The target is an HD domain-containing protein from a Chloroflexota bacterium.

Target sequence: MTQQLNDPLAIRERFAAEMTERPTKLQRHVKRVERGALRLAAVHELDRDVCAAAAVGHDLFRHCSDAELLALSRHYRVPITRDEEDAPIVLHGPLATAYSRKTLNVDHDVILDAIAYHTTAHPDYSPEALAVFLADKIDPKKVQRDPGLAAVAAAAEQDLYAAAALFLERRLSAQLNSGRPLHPLAVASRNAFLRRMT

Starting binder sequence: MYKVRIMTLPDPDAKNPKPVTIPSKDFDEDDENYRGAYVVLIPPEDGKEKLSEYNFKSEEEAKEFIKKVKERVKETGMKVKIEKIEKEVL

Folding the sequences together gives this model.
Amino acid sequence: MTQQLNDPLAIRERFAAEMTERPTKLQRHVKRVERGALRLAAVHELDRDVCAAAAVGHDLFRHCSDAELLALSRHYRVPITRDEEDAPIVLHGPLATAYSRKTLNVDHDVILDAIAYHTTAHPDYSPEALAVFLADKIDPKKVQRDPGLAAVAAAAEQDLYAAAALFLERRLSAQLNSGRPLHPLAVASRNAFLRRMT
Amino acid sequence: MYKVRIMTLPDPDAKNPKPVTIPSKDFDEDDENYRGAYVVLIPPEDGKEKLSEYNFKSEEEAKEFIKKVKERVKETGMKVKIEKIEKEVL
């Protein structure tokens, strides 16, 4: 019973049910991310069901305002530091993970980690989590607005680690050039992915 | 400006109550603008009422919002108290 409850397809269906109550544009985004993650899963011979579940569940609270993210994070006991108070949008990943665990009874570490860290990646990401991370960053709508992401999309067809490292390099470089702080997980992730690319 | 006040009320029979998203109108296709497209009713915390306030430019918008809240709370069973506070006239 517990094993069947945490089968990735069963988890995906719980996330899909939650998504029916979300804004139409967010539902479309999540479907595009799922299609992209499944495409990468096919190319790289990954677990399709894990990729699908993580993709469908990654943005459950992306529609929330700053005030709503803070209030929900307090409700679900997600840690809130000064950094989160200054930019509450960073809470939407950890909040989705806490909600999934507590309210949706999700107990799947790869899926939950893929959701929790999907804004920065994580140095210990599985290839499935990495595929979802990349699919989210190279969503066709995002590539339309930033054509430089086309290089990341092309690299993802060849080497997930090289693509993720390239994306993080672009983001970190922009943050350095604008005098903004770097997230420690983004730095650690890029270093880890450089060691793993071919 | 028309103010609508919504109080989410504790329900001792509800275990792990869910936040409730109130559908809204379509917005610009910009993905960065997902936020604020809907309203999220937050469950009451530890047996205490939770007050939320929403502002609208017209009475029609406020009435349509209240209608959506009433429909959604019937569907989900969340207990609410709705108070509409009209702005200063003209």

All structures and outcomes described here are computed predictions, and none has been confirmed by experiment.

The first mutant combines Y38I and P44Y, and predicted affinity decreases sharply. In the starting design, the reference for now, binder Tyr38 lies on the third strand against target Pro23, while Pro44, in a loop, only grazes target His75. The mutant has no reliable binding pose. Isoleucine lacks the flat face that suits stacking on proline, although the lost Pro44 may also matter.

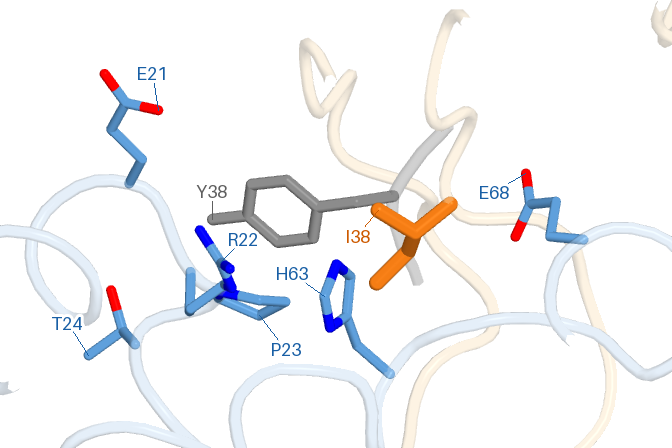
Y38I near target Arg22, Pro23 and His63, with the old side chain gray, the new one orange and target residues blue. Dashes in these pictures mark polar contacts in a single prediction; a bond that most other predictions lack is treated as absent in the text.

With Y38H and P43E, the design ranks far worse, and the model cannot place it with confidence. Histidine offers target Pro23 a smaller, more polar ring, and glutamate replaces a loop proline that rested on target His75. Either could weaken the packing.

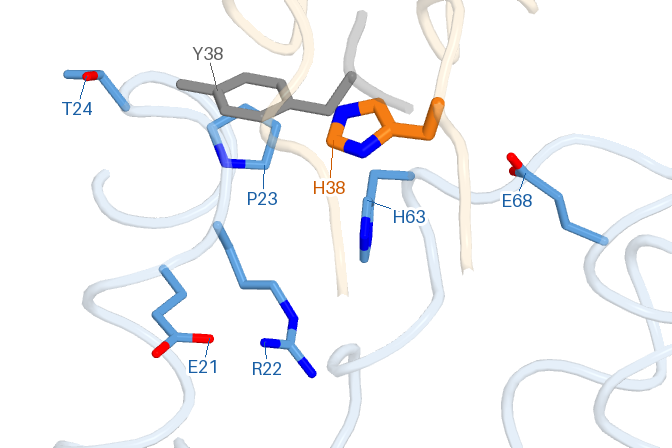
Y38H beside target Arg22, Pro23 and His63.

Predicted affinity is much lower for D28Q, E29K and Y38R, with no dependable pose. Binder Asp28 made a backbone hydrogen bond with target Lys25, and Glu29 lay at the fringe of target Lys25, Arg28 and Lys141. Making this loop more positive may repel that basic patch, and the ring at position 38 is lost as well.

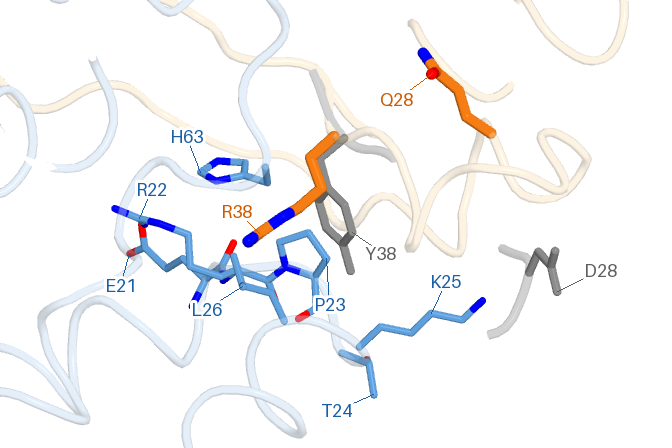
Y38R and D28Q, laid onto the earlier pose, near target Pro23 and Lys25.

The mutant carrying K18R, T21H and E45D comes out ahead in the prediction and becomes the reference. On the second strand, binder Thr21 engaged only target His63, whereas His21 hydrogen-bonds to target Arg22 and His63 and packs against Arg22 and Phe61. In the loops, binder Arg18 keeps the lysine's salt bridge to target Glu18, and Asp45 hydrogen-bonds to target His75, which the longer glutamate hardly reached. An imidazole suits a site both polar and aromatic, but the gain cannot be assigned to one substitution.

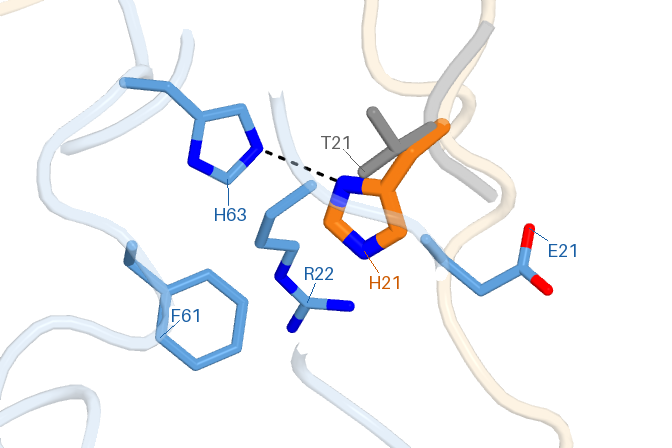
T21H among target Glu21, Arg22, Phe61 and His63.

P19N with R35N is far less likely to bind, by the model, which finds no convincing pose. Both positions lie in loops. Binder Pro19 nestled against target Leu72, Tyr76 and Tyr99, a largely nonpolar surface ill suited to an amide. Binder Arg35 formed a salt bridge with target Asp66 and hydrogen-bonded to the backbone of Cys64, and asparagine has neither its charge nor its reach.

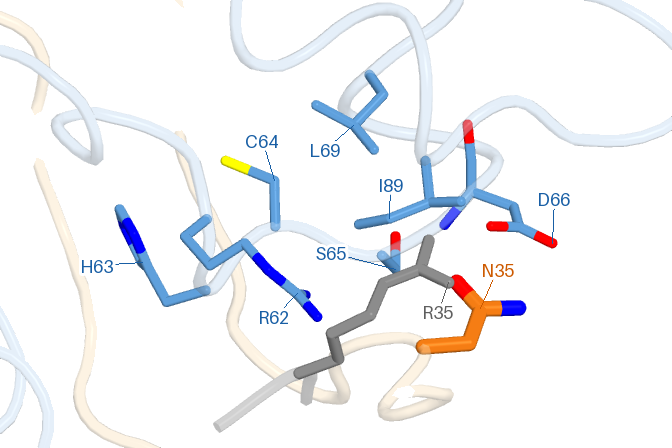
R35N, laid onto the earlier pose, near target Arg62, Cys64 and Asp66.

Predicted affinity decreases with Y34F and V40W. On the third strand, binder Val40 packed against target Glu68 and made a backbone hydrogen bond with it. Trp40 keeps both and adds target Phe61, Cys64, Leu72 and Tyr99, but the pose shifts, and binder Pro19 and His21 lose target Tyr99 and Phe61, respectively. Binder loop residue 34 trades its contacts around target Lys25 for a backbone hydrogen bond with Arg62. The bulky indole may be displacing its neighbors from their sites.

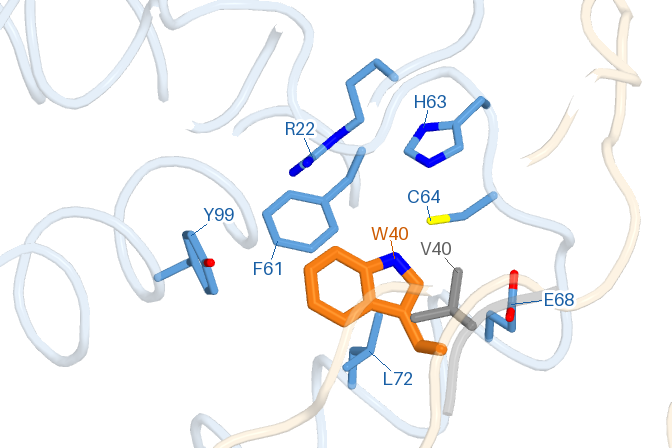
V40W among target Phe61, Glu68, Leu72 and Tyr99.

N55D with K79I ranks better and is carried forward as the reference. These positions, on the fourth and fifth strands, make no lasting target contact before or after. Elsewhere, binder Arg18 moves from target Glu18 and Thr103 to Tyr99, and binder Glu32 gains a salt bridge to target Lys25. The contacts do not show why the substitutions help.

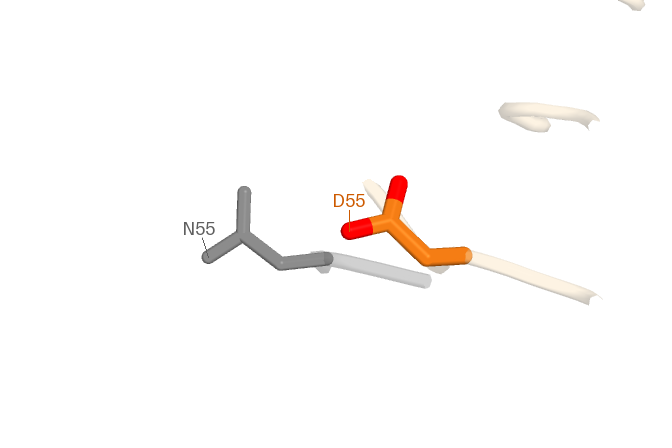
N55D, with no target residue close enough to be drawn.

Combining P19I, E32V and Y38E lowers predicted affinity greatly and leaves the pose uncertain. Valine removes the binder loop's salt bridge to target Lys25, and glutamate replaces a ring lying across target Arg22, Pro23 and His63. Isoleucine keeps position 19 nonpolar beside target Leu72 and Tyr99, but cannot restrain the backbone as proline does.

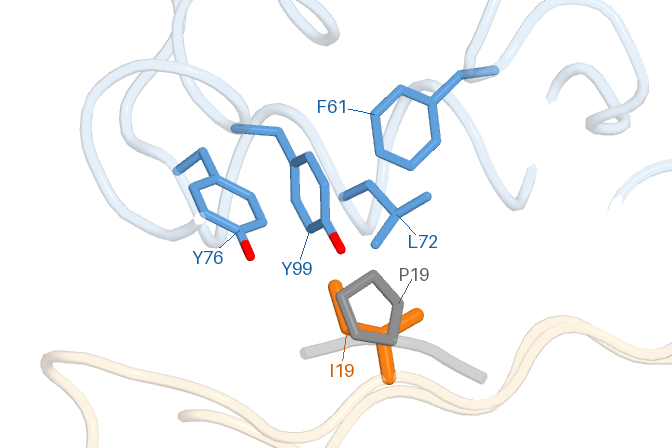
P19I near target Phe61, Leu72, Tyr76 and Tyr99.

The N16D, V40N and R72K mutant falls far behind in the prediction, without a trustworthy pose. Binder Asn16, in a loop, touched target Thr103, and Arg72, on the first helix, hydrogen-bonded to the backbone of target Glu21. Asn40 puts a polar group where valine packed on target Glu68 and Leu72, and it may also favor the strand less.

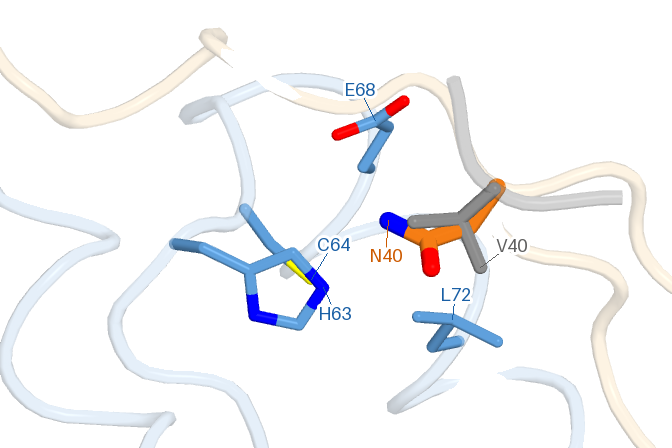
V40N near target Cys64, Glu68 and Leu72.

Predicted affinity increases with E29S, T76S and M78L, giving a new reference. Binder loop residue 29 remains marginal to target Lys25, and neither position 76, in a loop, nor 78, on the fifth strand, touches the target consistently. Binder Glu32 switches its salt bridge from target Lys25 to Arg145, and binder Tyr34 gains packing on target Arg62. The benefit appears indirect, and its cause is unclear.

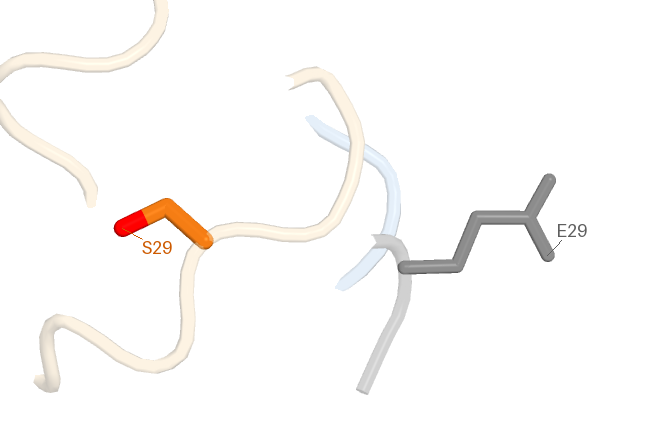
E29S, with the old binder laid onto the new pose and no target residue near enough to show.

For P19Y with H21R, predicted affinity is far lower and no credible pose emerges. Tyrosine may be too large for the niche that binder Pro19 fills between target Leu72, Tyr76 and Tyr99. Arginine replaces a compact ring bonded to target Arg22 and His63, and brings a positive charge toward that same Arg22.

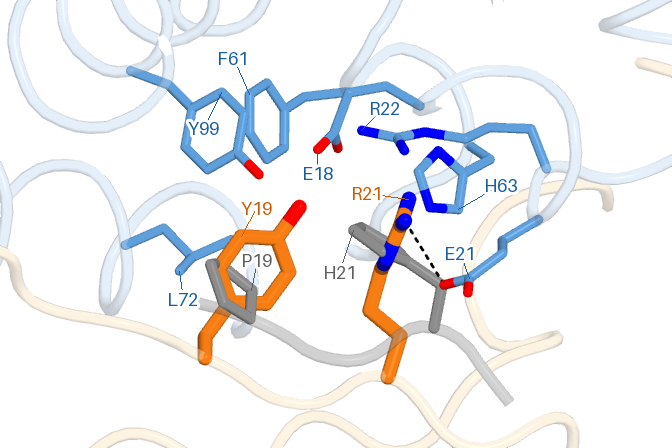
H21R and P19Y near target Arg22, Phe61, His63, Leu72 and Tyr99.

D30Q, V40K and K50V together rank much worse, again with no settled pose. Glutamine removes a salt bridge from the binder loop to target Lys25, while Lys50, on the fourth strand, had no stable contact to lose. Lys40 might seem a natural partner for target Glu68, but valine's contacts there involved packing and the backbone, which a long, flexible side chain may support poorly.

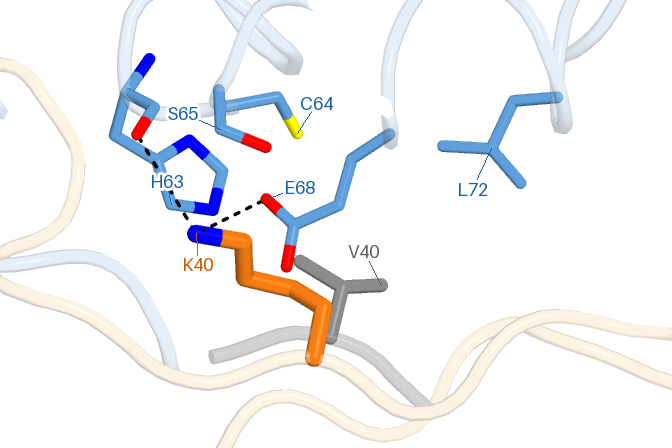
V40K near target Cys64, Glu68 and Leu72.

By the model, P19A, R35E and D45P make binding much less likely, and the binder is not reliably placed. Alanine offers less surface to the target's Leu72 and flanking tyrosines, and proline cannot reproduce the aspartate's hydrogen bond to target His75. Glu35 would relieve the like-charge encounter with target Arg62, but it creates another with Asp66 in place of a salt bridge.

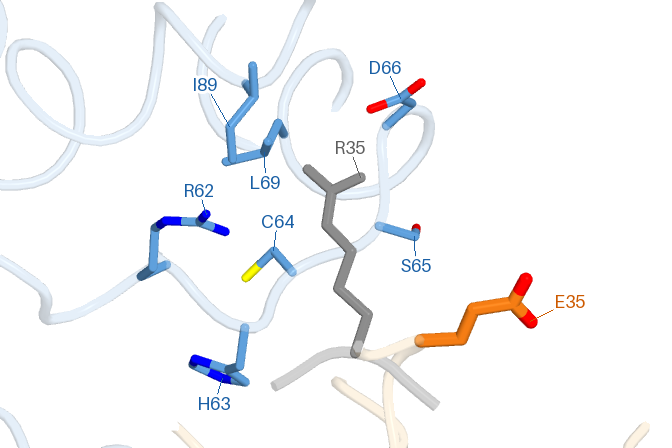
R35E, laid onto the earlier pose, near target Arg62, Cys64 and Asp66.

A large decrease in predicted affinity follows H21R, S29Y and K50I, and the pose is unresolved. Binder Ser29 scarcely met the target, and Lys50 had no regular partner. Suspicion therefore falls on the loss of binder His21 from its site at target Arg22, Phe61 and His63, this time with Pro19 intact.

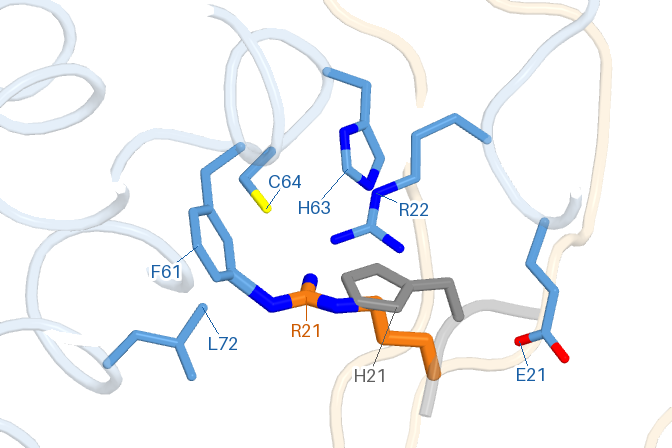
H21R among target Glu21, Arg22, Phe61 and His63.

Predicted affinity is essentially unchanged by N16Q, P17L and Y34F, so the reference stands. Binder loop positions 16 and 17 stay peripheral, and Phe34 matches the tyrosine's packing on target Lys25, Leu26, His29, Arg62 and His63. The hydroxyl seems dispensable here, which points toward V40W as the cause of the earlier decline with Y34F.

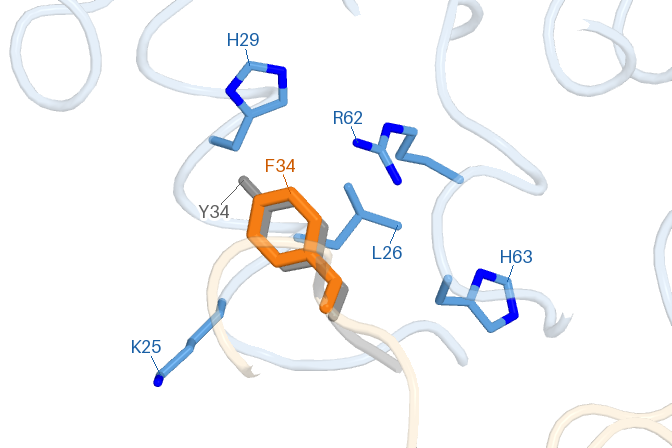
Y34F beside target Lys25, Leu26, His29, Arg62 and His63.

The V39T, V40K and D45M mutant comes out far behind in the prediction and has no well-defined pose. Binder Val39, on the third strand, only brushed target Glu68. The likelier causes are lysine again displacing the valine packed on that glutamate, and methionine removing the carboxylate bonded to target His75.

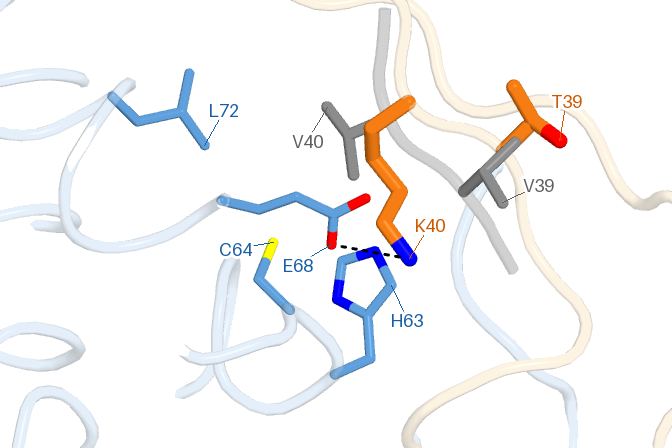
V40K and V39T near target Cys64, Glu68 and Leu72.

With F27Y and K57E, predicted affinity is higher, and the mutant becomes the reference. Binder Phe27, in a loop, barely reached target Thr24, whereas Tyr27 packs on target Pro23 and hydrogen-bonds to the Thr24 backbone. The added hydroxyl plausibly anchors the ring. Loop position 57 stays out of contact, though an indirect contribution is possible.

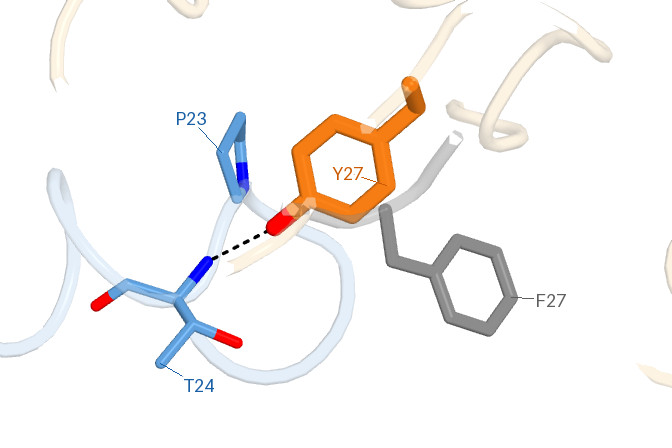
F27Y beside target Pro23 and Thr24, with the old binder laid onto the new pose.

H21S, G36K and D45E rank far worse. Binder Ser21 keeps the hydrogen bond to target His63 but loses the histidine's contacts with Glu21, Arg22 and Phe61. In the loops, Lys36 loses the backbone-to-backbone hydrogen bond that glycine made with target His63, perhaps because it cannot adopt the same conformation, and Glu45 no longer holds target His75.

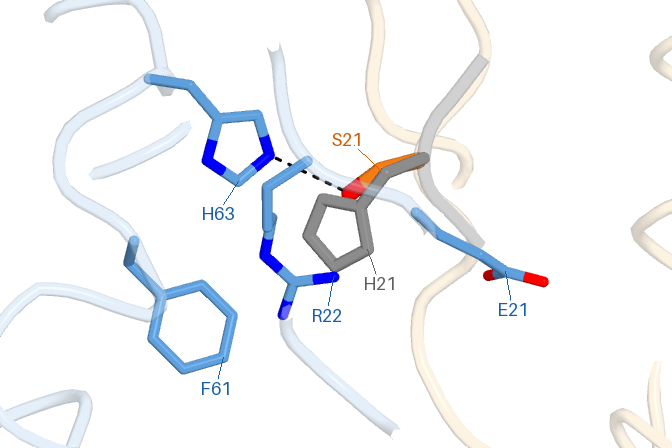
H21S among target Glu21, Arg22, Phe61 and His63.

The best design is thus the F27Y and K57E mutant, which also carries K18R, T21H, E45D, N55D, K79I, E29S, T76S and M78L. It ranks far better than the starting design, and its interface is predicted with confidence.

Final sequence: MYKVRIMTLPDPDAKNPRPVHIPSKDYDSDDENYRGAYVVLIPPDDGKEKLSEYDFESEEEAKEFIKKVKERVKESGLIVKIEKIEKEVL

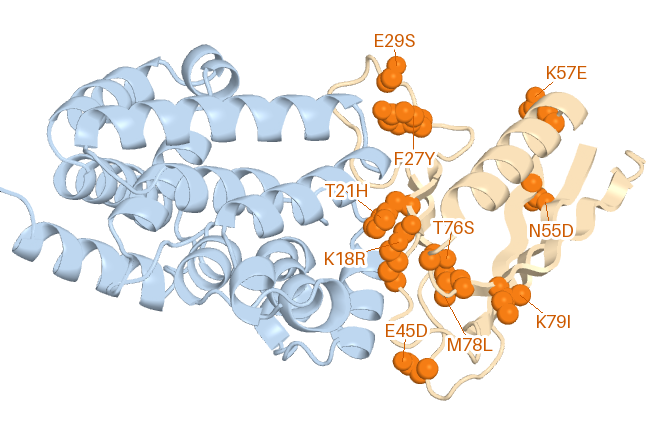
The final complex, with the target pale blue, the binder pale orange and side chains that differ from the start as orange spheres.

The predictions favor a binder that surrounds target His63 and covers the nearby nonpolar surfaces, although no substitution was tested alone. Binder His21 supplies a hydrogen-bonding ring for target Arg22, Phe61 and His63, and Gly36 pairs with the His63 backbone. Aromatic rings at binder positions 27, 34 and 38 cover target Pro23, with tyrosine favored at 27 and 38 and phenylalanine tolerated at 34. Compact nonpolar residues suit the target's Glu68 to Tyr76 helix, which meets binder Pro19, Val40, Ile42 and Pro43. Around these, the model favors binder Arg35 for target Asp66, Asp45 for target His75, Arg18 and Arg72 for target Glu21, and acidic residues such as Glu32 facing target Lys25 and Lys141.

The changes to avoid, on these predictions, are replacing binder Pro19, Arg35 or Tyr38, putting arginine or serine at position 21, and placing a bulky, polar or charged side chain at position 40. Additional contacts at one position need not help if they come at the expense of the neighboring ones.